# A nanobody against a helix-turn-helix protein

A leucine on one of the target's helices lay at the centre of the modelled site, ringed by side chains of the binder. The target was a DNA-binding helix-turn-helix protein from Eubacteriales, and the binder was a 125-residue nanobody. All structures and effects on binding were computed rather than measured.

Target sequence: MENMVINTETVVCRLKEVRIGLGLTQRQVAEGADINVRTLINIEKGRAIPNLLYAMKIAKFLGMRVEEVFEYR

Starting nanobody: QVQLQESGGGLVQPGSSLRLSCAASGFDFADYSLHWVRQAPGKGPEWVSIIYSDGSQTNYATSVKGRFSISRDNPSKTLYLQMNSLRPEDSAVYYCARFGDSSDSYSDSDFKIYRGQGTQVTVSS

Predicted starting complex, target first:
């Protein structure tokens, strides 16, 4: 009897929780971070991991550290 | 414990000004960016403004830009919102907000936003 667990390191995106908690729209975050809104939506939904520049721009707009928005796990 | 307490709200006529205050305690105030958020009855929260921890840099929602001014006084651990040219659509409970500490660690999946009880602003003729 065999039970294999594959552990992968990943980045957990907290953007939706932060955005909704503050009452920000996706457009407000995208505009504040100077990122295309479609790209922001994909990052928020976990369809894309942002590059370092995008992660820093999003965190900067929110007034947060990068690791508070994008957690390494 | 982190505490935030808003004050300065009231009932005013359109075109009036109000200054809101947020007294903070239980954390190193100067290290945190702070937000104002408002919520009208039966509606979700609406972001208003941020002042960043790295000085007096600020940002505003389009609906309030040019009318509202956010500021902070780090020695007194107080956040302010100067609201000018108030309109009926500005009526809401106003909250100051701070995010959780990075010491919540990446293994903790819970997110925290700290808010006070809010202060009511009502703009009507």
């Amino acid at each position: 009897m065999e039970n294999m667990v594959i552990n992968t390191e990943t980045v957990v995106c907290r953007l939706k929780e932060v955005r909704i908690g503050l009452g920000l729209t996706q457009r407000q975050v995208a505009e504040g971070a100077d990122i295309n809104v479609r790209t922001l939506i994909n990052i928020e939904k976990g369809r894309a991991i942002p590059n370092l520049l995008y992660a820093m721009k999003i965190a900067k707009f929110l007034g947060m550290r990068v690791e508070e928005v994008f957690e390494y796990r | 414990q982190v505490q935030l307490q808003e004050s300065g709200g009231g009932l005013v006529q359109p075109g009036s000004s109000l200054r809101l205050s947020c007294a903070a305690s239980g954390f190193d105030f100067a290290d945190y960016s702070l937000h104002w958020v408002r919520q009208a009855p039966g509606k979700g929260p609406e972001w208003v403004s941020i002042i960043y921890s790295d000085g007096s840099q600020t940002n505003y929602a389009t609906s309030v830009k040019g009318r509202f001014s956010i500021s902070r006084d780090n020695p007194s651990k107080t956040l302010y919102l100067q609201m000018n040219s108030l309109r009926p659509e500005d009526s809401a409970v106003y909250y100051c907000a701070r995010f959780g500490d990075s010491s919540d660690s990446y293994s903790d999946s819970d997110f925290k936003i700290y808010r006070g009880q809010g202060t009511q602003v009502t703009v009507s003729s």

Numbering ran sequentially along each chain, not by an antibody scheme. The central leucine, L22, met binder residues H35, V37, W47 and F99. Around it lay the target's stretch from K60 to M64 and a charged edge bearing R14, R65 and E68. Each variant was made from, and compared with, the best design so far, called the template.

## CDR2 beside the target's F61

The mutation I50E replaced a CDR2 isoleucine that grazed target F61, L62 and G63. The predicted interaction suffered greatly, and the variant could not be placed reliably on the target. A carboxylate probably paid heavily for losing water beside this nonpolar surface.

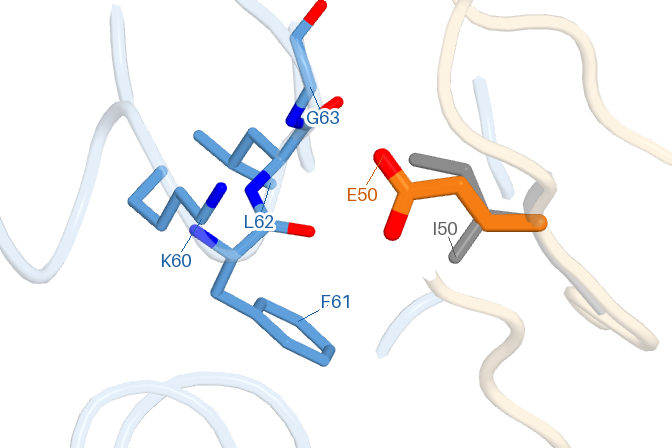
I50E laid onto the template's pose near target K60 to G63, with the old side chain gray, the new one orange and target residues blue. These views use one predicted model apiece and draw its polar contacts as dashes; the text counts only contacts that most of the models share.

## CDR3 and CDR1 around V18 and L22

F111Y added a hydroxyl to a CDR3 ring that rested against target R14, E17 and V18. Once it was introduced, the nanobody became a weaker predicted binder. The tyrosine kept R14 and V18, left E17, reached M64 and E68, and hydrogen-bonded to the E68 backbone. That bond may not have repaid the cost of desolvating the hydroxyl and shifting the ring.

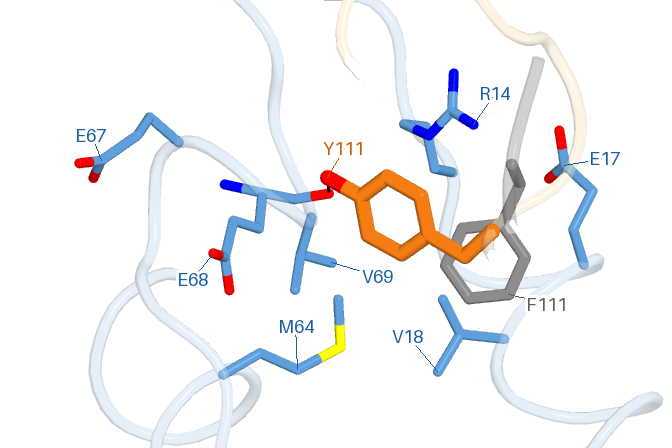
F111Y among target R14, E17, V18, M64 and E68.

H35L+F111Y combined the same tyrosine with a mutation in CDR1, where H35 touched target L22 and hydrogen-bonded to the L62 backbone. Under this pair, the modelled interface became much weaker, with no dependable binding geometry. Since F111Y alone had cost less, losing the histidine probably added to the damage.

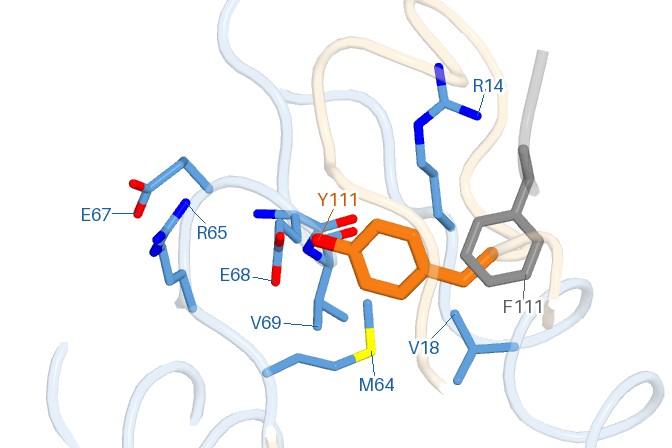
F111Y from the double variant, laid onto the template's pose near target R14, V18, M64 and E68.

F99R put arginine in place of a CDR3 phenylalanine that contacted target V18, L22 and M64. Predicted affinity fell far below the template's. No trustworthy complex emerged, plausibly because these nonpolar side chains could not compensate a buried charge.

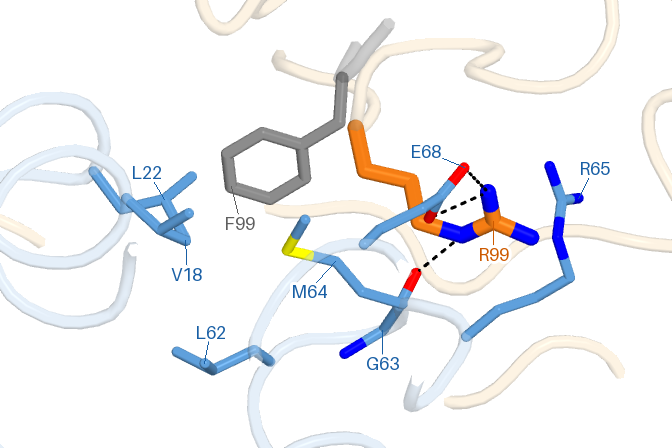
F99R beside target V18, L22 and M64.

## CDR3 along the charged edge

S105T added a methyl group to a CDR3 serine with no lasting target contact. In the model, the target found this variant an essentially unchanged partner. Threonine also stayed clear of the interface, which probably explained the indifference.

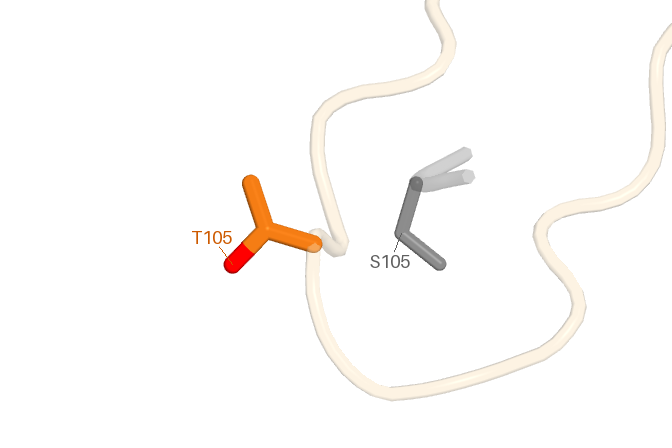
S105T, with the old binder laid onto the new pose and no target residue near enough to draw.

G100T gave a side chain to a CDR3 glycine that only brushed target E68. According to the prediction, the variant bound far worse than the template, and its placement was uncertain. So faint a contact did not explain the loss, though the loop may have needed glycine's small size or backbone freedom.

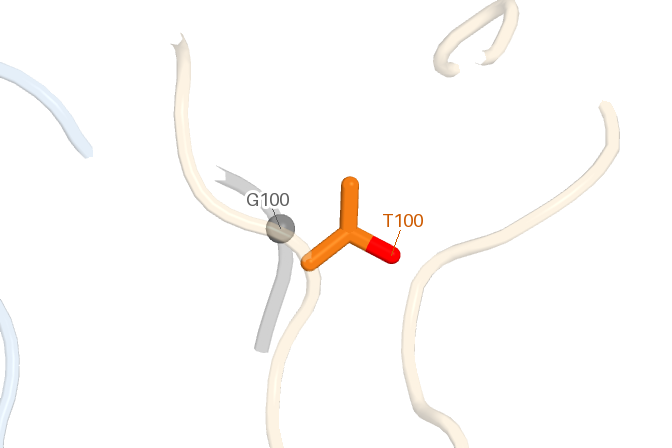
G100T, with no target residue within drawing range.

D101A removed the CDR3 carboxylate that formed a salt bridge with target R65. The predicted interaction was largely unaffected. Alanine just reached target E68, while binder Y106 gained contact with target E67, binder F111 met E68, and binder Y52 lost its packing against target F61. Either the bridge was worth little, as is common near solvent, or these shifts offset its loss.

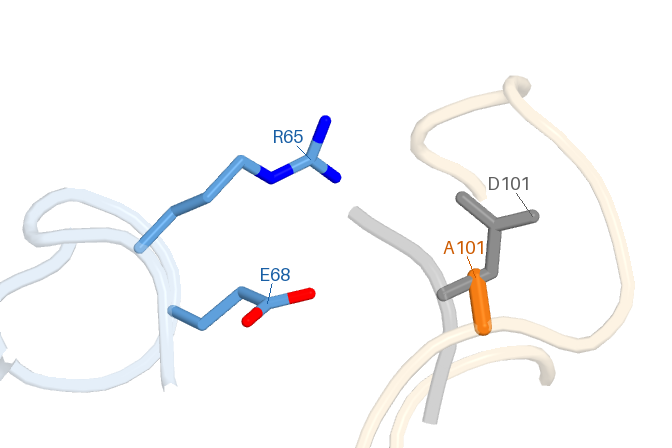
D101A near target R65 and E68.

## The surface around G21 and L22

I113F exchanged a CDR3 isoleucine lying against target G21 for an aromatic ring. With it in place, the nanobody became a much tighter predicted binder. The phenylalanine reached target L22, probably covering more of the central hydrophobic surface. This variant became the template.

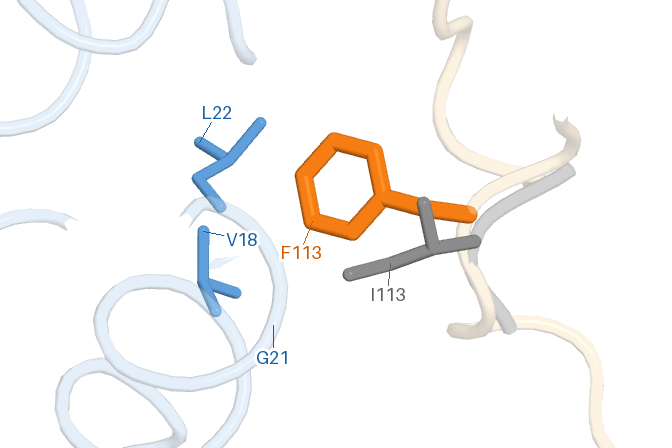
I113F beside target V18, G21 and L22.

H35I replaced the CDR1 histidine that touched target L22 and bonded to the L62 backbone. Under this mutation, the computed interface became far weaker, and no reliable arrangement was found. Like leucine before it, isoleucine offered hydrophobic bulk but no hydrogen bond, suggesting that the position depended on histidine's polarity or flat shape.

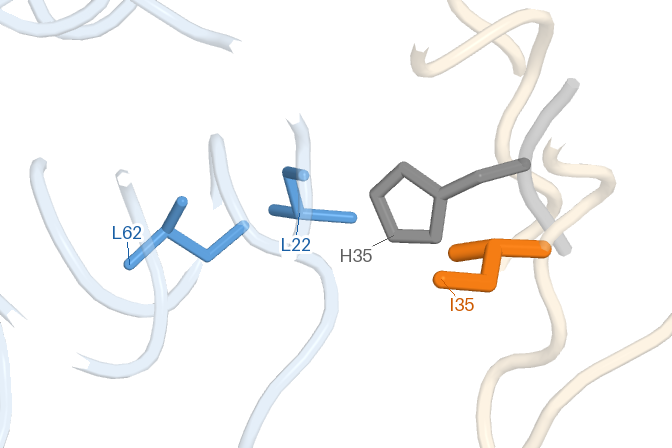
H35I near target L22 and L62.

## The periphery

S56E+Y106K placed charges at a CDR2 and a CDR3 position, neither in steady contact with the target. The target was predicted to find this variant a tighter partner, and both mutations entered the template. Neither new residue made a persistent contact, so the contacts left the gain unexplained, and neither mutation could be credited alone.

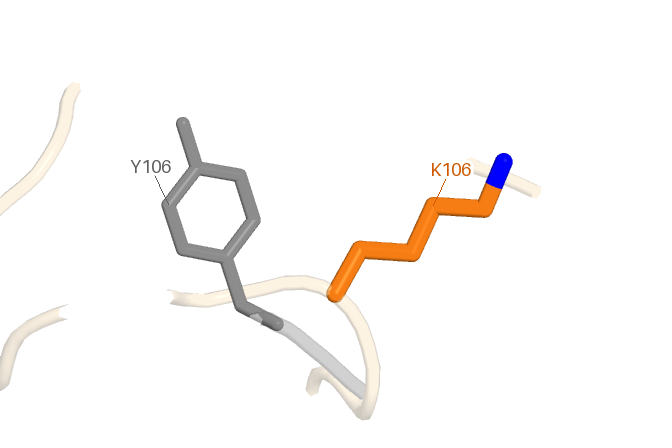
Y106K from the double variant, with no target residue close enough to show.

## The flanks of the hydrophobic centre

I50T+F113I altered the CDR2 isoleucine that grazed target F61 to G63 and removed the CDR3 ring that now lay against target V18, G21 and L22. The variant was predicted to bind worse than the template. T50 settled against F61, while I113 kept G21 and L22 but not V18. Among other shifts, binder W47 traded packing against L22 for target Q28, and binder Y52 lost its bond to the F61 backbone. Undoing I113F was a likely cause, although threonine's share was not isolated.

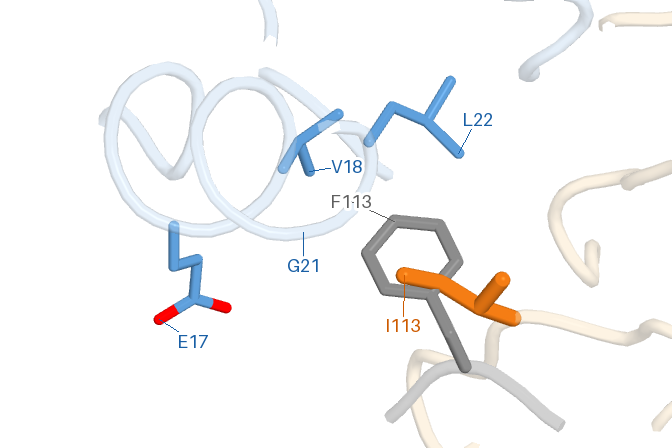
F113I from the double variant, beside target E17, V18, G21 and L22.

N59W enlarged a CDR2 asparagine that leaned on target F61. The modelled interaction neither clearly benefited nor suffered. Tryptophan retained F61 and added target G32, but this extra surface apparently contributed little, and the mutation was not kept.

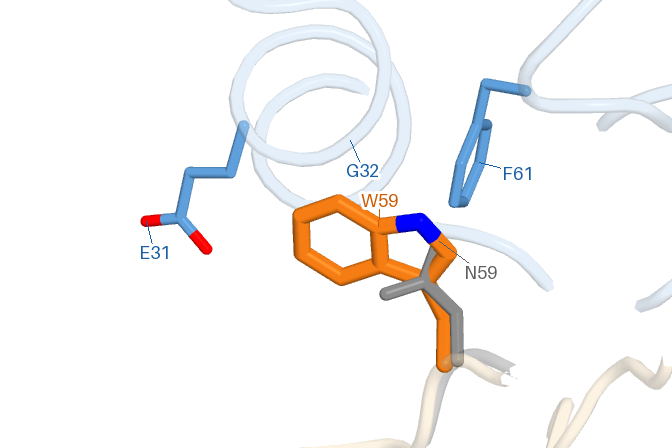
N59W near target E31, G32 and F61.

S109N lengthened a CDR3 serine that had no stable target contact in this template. Once it was introduced, the nanobody was predicted to be neither a tighter nor a weaker binder. Asparagine only skimmed target R14, probably too lightly to matter.

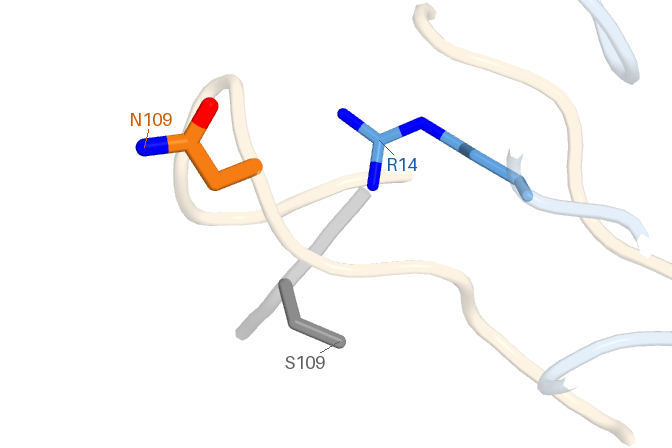
S109N near target R14, with the old binder laid onto the new pose.

Y52A truncated a CDR2 tyrosine that covered target F61 and G63 and hydrogen-bonded to the F61 backbone. Under this mutation, the predicted interface became much weaker. Alanine made no lasting contact, and new packing of binder I50 against F61 apparently could not replace the ring and its hydroxyl.

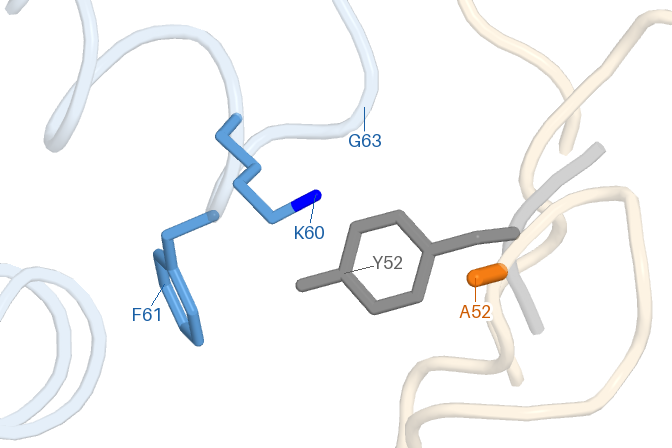
Y52A beside target K60, F61 and G63.

## The target's loop from G63 to R65

D101R reversed the charge of the CDR3 aspartate, which in this template sat near the similarly charged target E68. Predicted affinity stayed at about the template's level. Arginine formed a salt bridge with target E71 but approached the positive R14, so attraction and repulsion may have cancelled. As with alanine, charge here seemed to matter little.

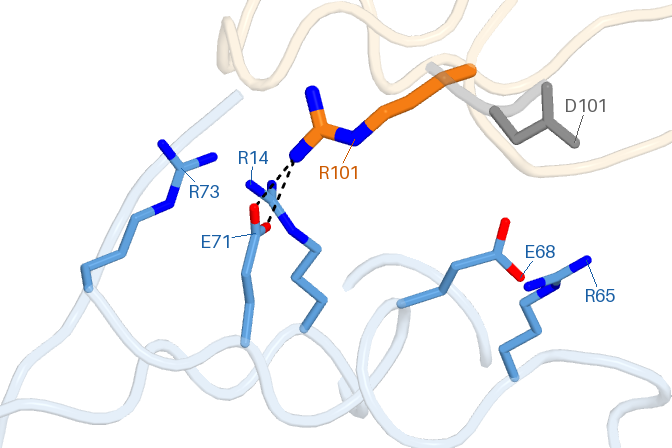
D101R among target R14, R65, E68, E71 and R73.

F99L substituted leucine for the CDR3 phenylalanine, which by now contacted target M64 and E68. In the model, the target found this variant a tighter partner, and it became the template. Leucine lay against target L22 and M64, while binder F111 lost contact with target E17. Taken with F99R, this suggested a nonpolar niche that a compact, branched side chain fitted better than a ring.

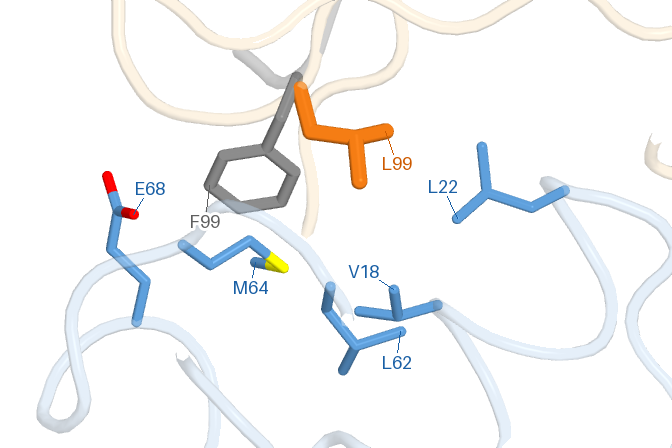
F99L among target V18, L22, L62, M64 and E68.

Y52F+D101Y removed the CDR2 hydroxyl bonded to the target's F61 backbone and replaced the CDR3 aspartate, now paired with target R65 and close to E68. According to the prediction, the variant bound far worse than the template. F52 touched target K60 and F61 without the hydrogen bond. Y101 bonded to target R14, lay against E68 and bonded to it through its own backbone, while binder F113 lost target L22. Because position 101 had tolerated alanine and arginine, the missing hydroxyl was a reasonable suspect, but the bulky new tyrosine could also have disturbed CDR3.

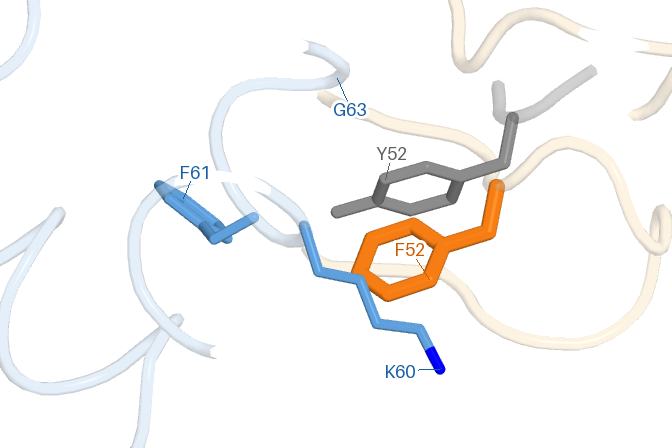
Y52F from the double variant, beside target K60, F61 and G63.

## The whole interface

The best design carried S56E+F99L+Y106K+I113F. Its interface was modelled with confidence, and it was predicted to bind far better than the starting nanobody.

Final sequence: QVQLQESGGGLVQPGSSLRLSCAASGFDFADYSLHWVRQAPGKGPEWVSIIYSDGEQTNYATSVKGRFSISRDNPSKTLYLQMNSLRPEDSAVYYCARLGDSSDSKSDSDFKFYRGQGTQVTVSS

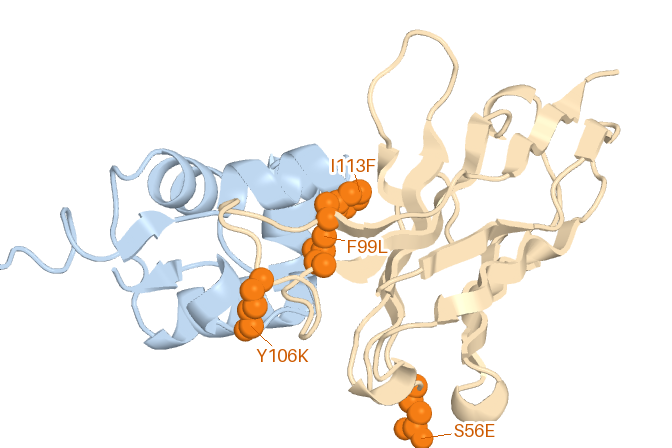
The final complex, with the target pale blue, the binder pale orange and side chains that differ from the start as orange spheres.

The predictions favored a fitted hydrophobic enclosure for the target's L22 and its neighbours, with leucine at binder position 99 and phenylalanine at 111 and 113. Framework residues V37, P45 and W47 completed this surface but were never varied. The models also favored binder H35 and Y52, whose rings combined packing with hydrogen bonds to the target backbone, and glycine at 100. Binder E56 and K106 were favored as a pair, whereas positions 59, 101, 105 and 109 tolerated the single mutations tried.

The changes to avoid, by these predictions, were a charge at binder position 50 or 99, an aliphatic residue at 35, truncation at 52, a branched side chain at 100 and a hydroxyl at 111. Close nonpolar packing around the central leucine, with the hydrogen bonds to the target backbone preserved, was favored over extra contacts at the rim.